The starting design is a 94-residue minibinder that lies against a plasmid stabilization system protein from Bacteroidaceae. Its first and fourth helices rest on the target's helices, while a long, acidic loop runs alongside a target strand.

Target sequence: MGTLNIVVRKRALSTIQKVAEWYMCEVNNTAAQHFVDDVYNVISTLSHSPFIGLLDEQYSTSKNKYYSFLLHPKYRIVYRFTKSTLYIVAIRATMMKQH

Starting binder: SLLERFKESFYNRQLSKAAPEDRPEVRRQMEEAFERVLALEDDDDEDGEVRFEFPSAAAAAASGSAARIQQIVGSYALFLLLFRPPLRRLRRRQ

Backbone model:
Amino acid sequence: MGTLNIVVRKRALSTIQKVAEWYMCEVNNTAAQHFVDDVYNVISTLSHSPFIGLLDEQYSTSKNKYYSFLLHPKYRIVYRFTKSTLYIVAIRATMMKQH
Amino acid sequence: SLLERFKESFYNRQLSKAAPEDRPEVRRQMEEAFERVLALEDDDDEDGEVRFEFPSAAAAAASGSAARIQQIVGSYALFLLLFRPPLRRLRRRQ
Repeated sequence: MGTLNIVVRKRALSTIQKVAEWYMCEVNNTAAQHFVDDVYNVISTLSHSPFIGLLDEQYSTSKNKYYSFLLHPKYRIVYRFTKSTLYIVAIRATMMKQH
Repeated sequence: SLLERFKESFYNRQLSKAAPEDRPEVRRQMEEAFERVLALEDDDDEDGEVRFEFPSAAAAAASGSAARIQQIVGSYALFLLLFRPPLRRLRRRQ
């Protein structure tokens, strides 16, 4: 059982960047760094154990199954995977208002 | 200037996480990650993907610190992907 190759969509990278910039500007550099560390830790964990996430009904269709896993109390990483590759497709806020 | 200060402090913080004996190897791997990110091609496709390669821990396996080094360098590599230096076509030299 090997480690999956990791592919990240540019939209997911852009969201991670924006959140990290928010921490850098609104909190401090240490908070921004901790967020980046946490993102990497989750991605690394999923590359070894992709089955630990929950089915994401908002992203999934009958043909394509997507999963989510908690990233910090406020976010979820949305991903899918094959036998060889983990795809990080989006970062979503867990408690966002829907106005 | 704010972003550049963050970039400088990120490198130093990551290096400081390593035990002193591991810092030369961590530095080497972080510098390799920087060169790999600089070599990446950028395109305009929003649906594009970036293959994120984690550094090998083979050289550190004998020390029993491979997992720590991998985490330090992997987090730094992700940071580099998030905050890449501008490509030549985005910045003009004087």

In helix 1, binder Phe6 and Phe10 cover target Met24, Ala32 and Val36. The loop pairs its backbone with target Val8 and Lys10, and helix 4 reaches from target Tyr40 to Gln17. All structures and binding verdicts here come from computation rather than measurement. Each mutant is compared with its parent, the best design so far, and replacements are always in the binder.

## Mutant 1: Leu2→Tyr + Phe6→Tyr + Phe52→Ile

Binder Leu2 grazes target Met24 and Cys25, Phe6 rests on target Met24, Asn29 and Ala32, and Phe52 brushes target Ile6. The combination is predicted to be unfavorable for binding.

Tyr2 finds no lasting contact, and Tyr6 trades target Ala32 for Gln33. In the loop, Ile52 gains a backbone hydrogen bond to target Ile6 and touches Val8. The tyrosines may cost more than this gains, but their effects cannot be separated.

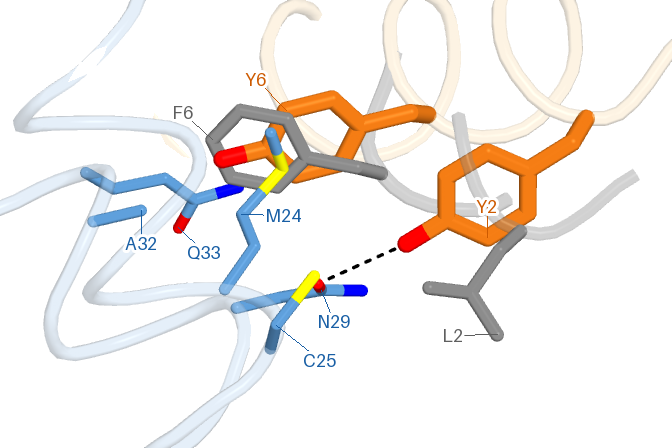
Phe6→Tyr and Leu2→Tyr near target Met24, Cys25, Asn29 and Gln33, with old side chains gray, new ones orange and target residues blue. Only one of the repeated predictions is pictured each time, with dashes for its possible hydrogen bonds; the discussion ignores those that don't recur across predictions.

## Mutant 2: Leu3→Trp + Gly48→Trp

Binder Leu3 in helix 1 has no regular partner, while loop residue Gly48 pairs with the backbone of target Lys10. The predicted consequence is weakened binding.

Trp3 stays unengaged, and Trp48 keeps the backbone bond while leaning on target Lys10. Binder Asp47 loses its salt bridge to target Arg11, and binder Val50 leaves target Leu13, suggesting that the bulky ring displaces the loop.

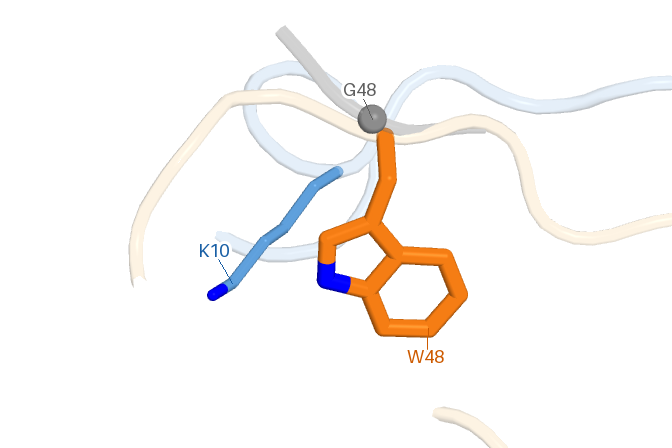
Gly48→Trp beside target Lys10.

## Mutant 3: Arg13→Met

In helix 1, binder Arg13 lies against target Gln33 and hydrogen-bonds to it. Given this replacement, the mutant is expected to equal the parent in binding.

Met13 retains the packing without the hydrogen bond, so that bond probably contributes little.

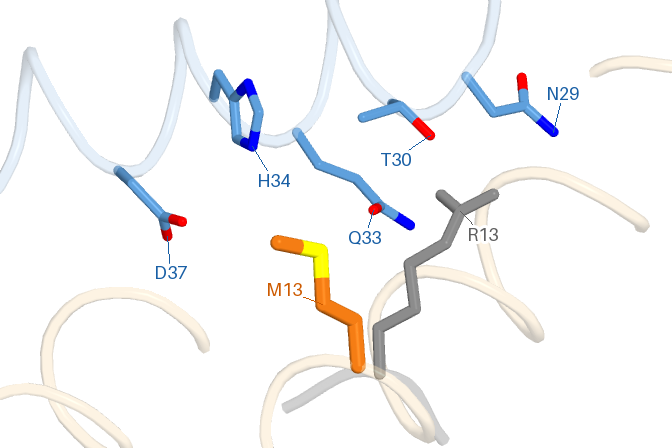
Arg13→Met near target Thr30, Gln33, His34 and Asp37.

## Mutant 4: Phe6→Thr + Asp43→Gln + Glu46→Asp

Binder Phe6 covers target Met24, Asn29 and Ala32. In the loop, Asp43 forms a salt bridge with target Lys10, and Glu46 skims target Lys10 and Arg11. The prediction classes this mutant as affinity-neutral.

Thr6 still touches target Met24 and now hydrogen-bonds to Asn29, while both loop positions disengage. Binder Phe79 picks up target Val36, so gains may offset losses.

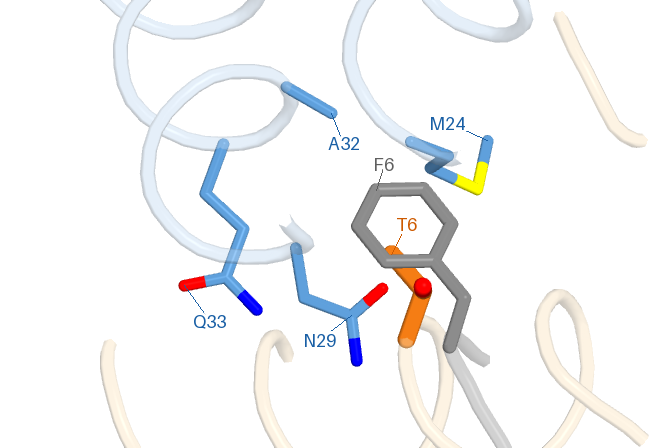
Phe6→Thr among target Met24, Asn29, Ala32 and Gln33.

## Mutant 5: Leu82→Ser

In helix 4, binder Leu82 nestles against target Leu13, Ile16, Gln17 and Val36. The prediction for serine: a better binder.

Ser82 touches only target Ile16. Binder Leu78 shifts from target Val36 to Ile16, and binder Arg13 gains a hydrogen bond to target Thr30. Leucine looks suited to this largely hydrophobic patch, but a smaller side chain may let the helix settle more comfortably. This mutant becomes the parent.

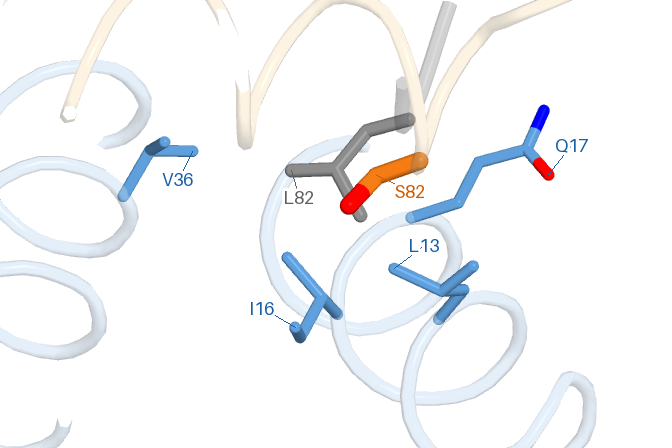
Leu82→Ser facing target Leu13, Ile16, Gln17 and Val36.

## Mutant 6: Phe10→Tyr + Asp45→Tyr

Binder Phe10 sits on target Gln33 and Val36, and loop residue Asp45 makes a backbone hydrogen bond with target Lys10. The modelled hold on the target becomes looser.

Tyr10 keeps its packing and adds a hydrogen bond to target Asp37, while Tyr45 merely rests on target Lys10. Binder Gln14 loses its bond to target Gln33, and binder Asp47 its salt bridge to target Arg11. These losses may outweigh the new bond.

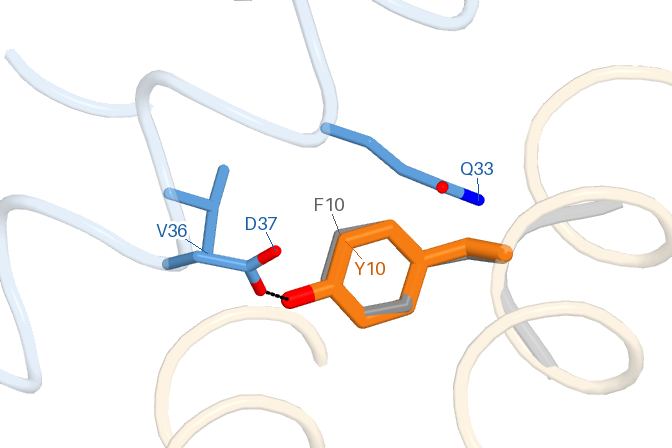
Phe10→Tyr beside target Gln33, Val36 and Asp37.

## Mutant 7: Gln14→Arg + Ser82→Leu

Binder Gln14 in helix 1 hydrogen-bonds to target Gln33, and Ser82 touches target Ile16. The pair is computed to be unfavorable for binding.

Arg14 forms a salt bridge with target Asp37, and Leu82 regains its old contacts. However, binder Leu78, Leu81 and Phe83 lose target Ile16, Leu13 and Ala20, respectively. That fits leucine hindering its neighbors, although Arg14 may share the blame.

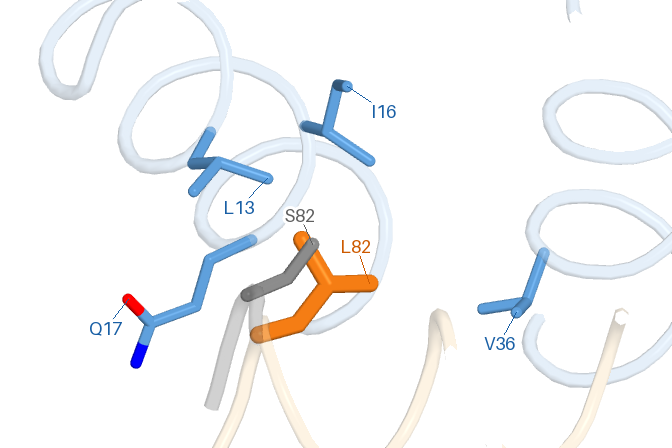
Ser82→Leu facing target Leu13, Ile16, Gln17 and Val36.

## Mutant 8: Phe6→Tyr + Lys17→Gly + Asp43→Ser

Binder Phe6 covers the patch around target Met24, Lys17 forms a salt bridge with target Asp37, and Asp43 grazes target Lys10. The expected consequence is weakened binding.

Tyr6 keeps the same partners and Ser43 makes a backbone hydrogen bond with target Lys10, but Gly17 contacts nothing. Losing the salt bridge is a plausible cause, as is placing flexible glycine in helix 1.

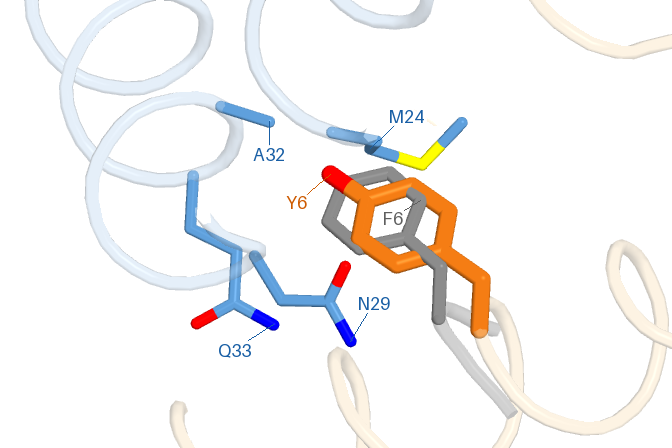
Phe6→Tyr among target Met24, Asn29, Ala32 and Gln33.

## Mutant 9: Arg13→Trp + Gly48→Ala + Glu49→Asp

Binder Arg13 contacts target Thr30 and Gln33, and Gly48 pairs with target Lys10. Glu49 lies across target Val7, Arg9 and Tyr87, forming a salt bridge with the arginine. Given these replacements, the mutant is expected to surpass the parent in binding.

Trp13 spreads over target Gln33, His34 and Asp37, while binder Ser9 and Gln14 gain hydrogen bonds to target Gln33 and Asp37, respectively. Ala48 keeps the backbone bond and adds packing on target Lys10, and Asp49 retains the salt bridge. Broader packing may explain the gain, though no replacement is isolated. All three carry forward.

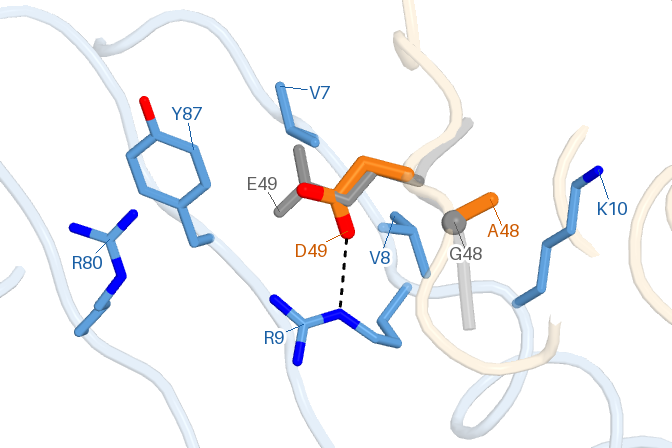
Glu49→Asp and Gly48→Ala along target Val7, Arg9, Lys10 and Tyr87.

## Mutant 10: Leu2→Arg + Pro86→Glu

Binder Leu2 only skims target Cys25 and Asn29, and Pro86 in helix 4 has no lasting contact. The computed classification is affinity-enhancing.

Arg2 just grazes target Cys25 and Glu86 remains unengaged, so their own contacts do not explain the result. Elsewhere, binder Phe54 gains target Ile6 and Tyr40, binder Asp49 gains target Tyr87, and binder Phe52 releases target Ile6. The benefit may be indirect. Both replacements join the parent.

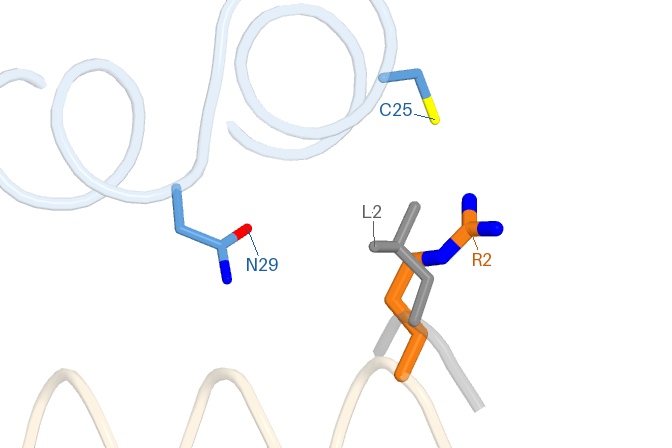
Leu2→Arg near target Cys25 and Asn29.

## Mutant 11: Ala57→Pro + Phe79→Met

Binder Ala57 in helix 3 touches target Thr3 and His48, and Phe79 in helix 4 brushes target Val36. The prediction: no change in binding.

Pro57 keeps only target Thr3, and Met79 remains marginal. Binder Gln71 also loses target Tyr40 and Asn41, suggesting some slack in this region.

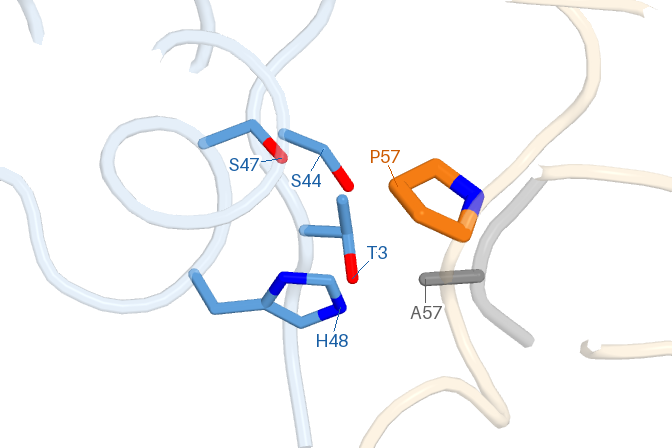
Ala57→Pro near target Thr3, Ser44, Ser47 and His48.

## Mutant 12: Phe54→Ile + Ser56→Val

In the binder's loop, Phe54 rests on target Ile6 and Tyr40, while Ser56 has no regular partner. The predicted hold is neither tighter nor looser.

Ile54 keeps the same partners, so an aromatic ring seems unnecessary. Val56 reaches target Thr3, Ile6 and Ser44, but binder Gln71 loses its hydrogen bond to that serine, perhaps cancelling the gain.

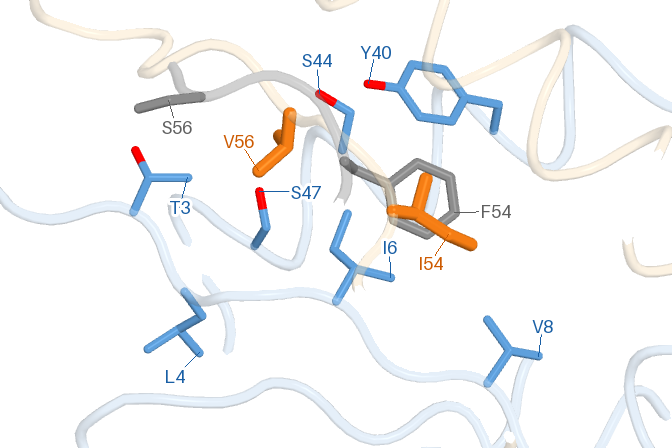
Phe54→Ile and Ser56→Val near target Thr3, Ile6, Tyr40 and Ser44.

## Mutant 13: Glu41→Pro + Phe52→Tyr + Ser56→Val

Binder loop residues Glu41 and Ser56 make no persistent contact, and Phe52 skims target Ile6. The set is predicted to be neutral for binding.

Pro41 and Tyr52 stay peripheral, while Val56 again meets target Thr3, Ile6 and Ser44. Losses elsewhere, including binder Asp47's backbone bond with target Arg9, may balance this.

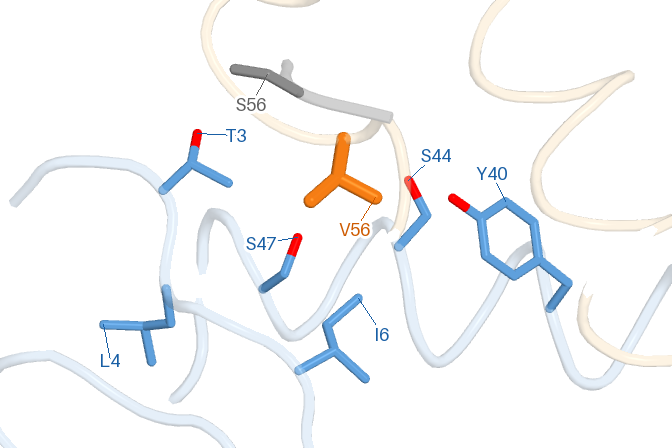
Ser56→Val near target Thr3, Ile6 and Ser44.

## Mutant 14: Phe52→Tyr + Ser56→Val + Ala57→Pro

Binder Phe52 grazes target Ile6, Ser56 is unengaged, and Ala57 touches target Thr3 and His48. The modelled consequence is preserved binding.

Tyr52 stays marginal, and neither Val56 nor Pro57 holds a contact, so this stretch probably supplies little of the grip.

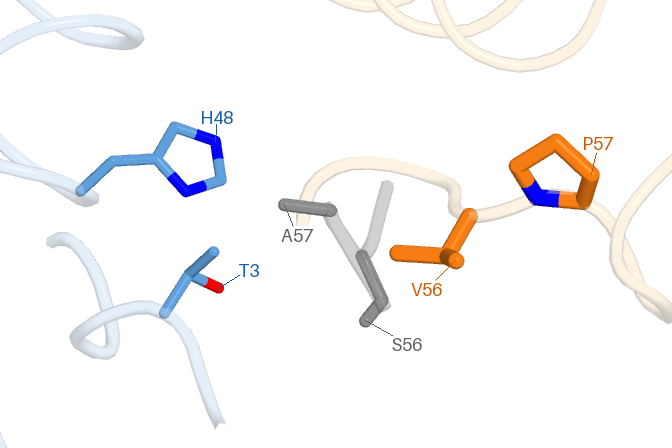
Ser56→Val and Ala57→Pro near target Thr3 and His48.

## Mutant 15: Gln14→His + Gln71→Phe

Binder Gln14 hydrogen-bonds to target Asp37. Gln71 in helix 4 lies on target Tyr40 and hydrogen-bonds to Asn41 and Ser44. Given these replacements, the mutant is expected to fall short of the parent in binding.

His14 preserves its bond, whereas Phe71 rests on target Tyr40 and Asn41 with no polar group to offer. Neutral mutants lose one or the other of Gln71's bonds, so losing both may be the problem, though His14 cannot be cleared.

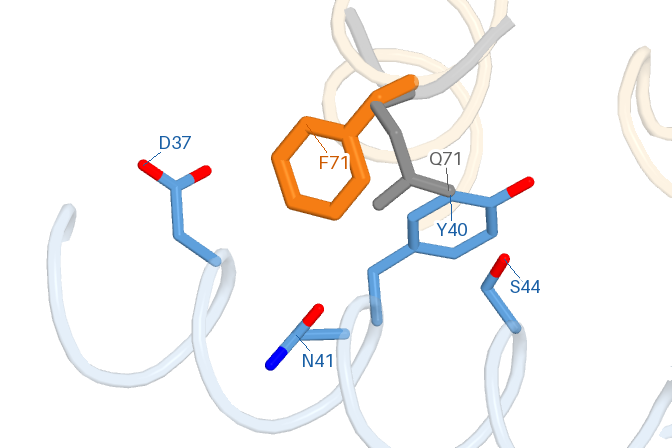
Gln71→Phe beside target Asp37, Tyr40, Asn41 and Ser44.

## Mutant 16: Phe52→Tyr

Binder Phe52 makes only glancing contact with target Ile6. On its own, the replacement is predicted to be affinity-neutral.

Tyr52 is just as peripheral, and its hydroxyl apparently finds no partner on the target. Binder Gln71 slips from target Tyr40 and Asn41 without evident cost.

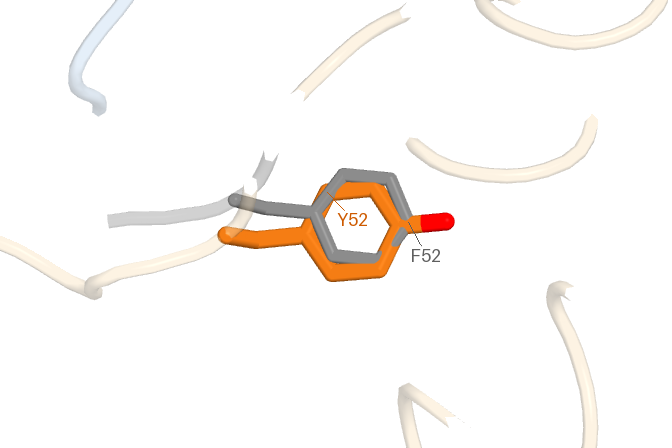
Phe52→Tyr, with no target residue close enough to draw.

## Mutant 17: Val50→Trp + Phe54→Trp + Leu78→Gly

Binder Val50 pairs with the backbone of target Val8 and touches Lys10 and Leu13. Phe54 rests on target Ile6 and Tyr40, and Leu78 on target Ile16, Val39 and Tyr40. The prediction: a worse binder.

Trp50 keeps its partners, Trp54 trades target Tyr40 for Ser44, and Gly78 offers only a backbone hydrogen bond to target Tyr40. Binder Glu46 and Asp47 lose hydrogen bonds to target Ser14 and Arg9, respectively. Removing leucine probably leaves a hydrophobic gap, and the tryptophans may also distort the loop.

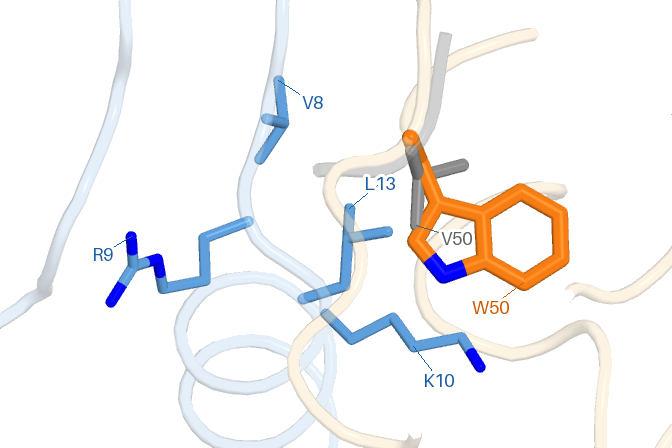
Val50→Trp beside target Val8, Arg9, Lys10 and Leu13.

## Mutant 18: Ser56→Val + Phe79→Met

Binder Ser56 has no lasting partner, and Phe79 skims target Val36. The computed hold is neither tighter nor looser.

Val56 touches only target Thr3, and Met79 stays at the fringe. Neither seems buried enough to matter.

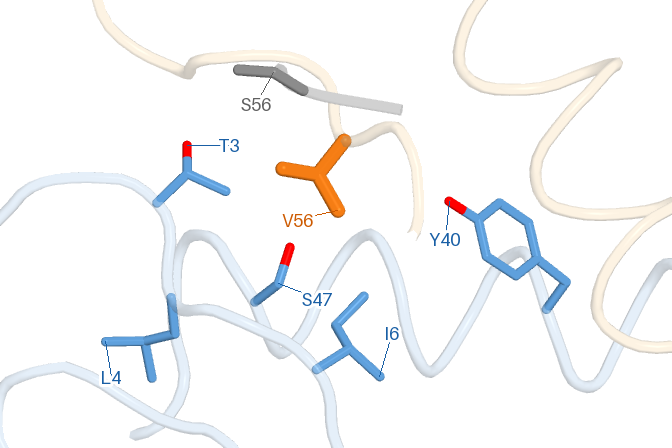
Ser56→Val near target Thr3, Leu4, Ile6 and Tyr40.

## Mutant 19: Ala57→Pro

Binder Ala57 sits against target Thr3 and His48. Proline alone is predicted to be neutral for binding.

Pro57 gives up those contacts, which supports the idea that they are dispensable.

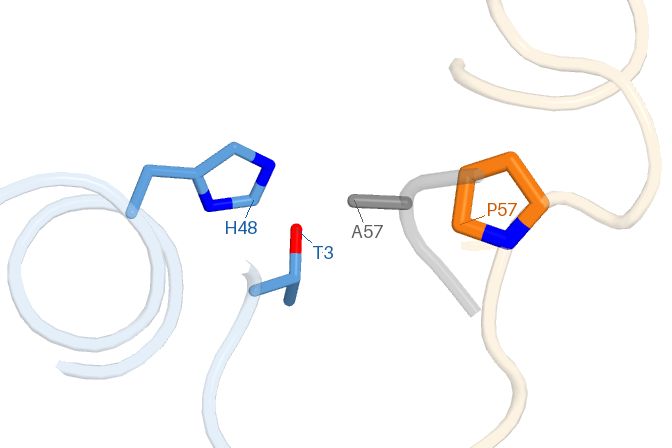
Ala57→Pro near target Thr3 and His48.

## What the predictions favor

The best design overall is mutant 10: SRLERFKESFYNWQLSKAAPEDRPEVRRQMEEAFERVLALEDDDDEDADVRFEFPSAAAAAASGSAARIQQIVGSYALFLLSFRPELRRLRRRQ

It carries Leu2→Arg + Arg13→Trp + Gly48→Ala + Glu49→Asp + Leu82→Ser + Pro86→Glu. It is predicted to bind far better than the starting design, with a confidently modelled interface.

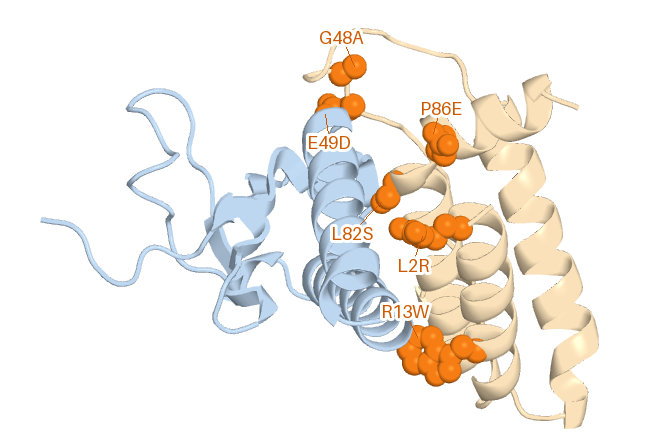
The final complex, with the target pale blue, the binder pale orange and side chains that differ from the start as orange spheres.

On helix 1, the predictions favor broad packing bordered by polar partners. Binder Phe6, Phe10 and Trp13 cover the target from Met24 to Asp37, while binder Gln14 and Lys17 engage that aspartate.

In the loop, they favor compact residues at binder positions 48 and 50, whose backbones pair with target Lys10 and Val8. Acidic residues at 47 and 49 complement target Arg11 and Arg9, and a hydrophobic one at 54 covers target Ile6 and Tyr40.

On helix 4, they favor hydrogen-bonding side chains at binder positions 71 and 75, hydrophobic ones at 78, 81 and 83, and a small serine at 82, the only gain traced to a single replacement.

The replacements tried at binder positions 56, 57 and 79 make little predicted difference, as does tyrosine at 52. The clearest thing to avoid is leucine at 82. On the less certain evidence of combined replacements, the predictions also discourage glycine at 17 or 78, phenylalanine at 71, tyrosine at 6 or 10, and bulky aromatics at 45, 48 or 50.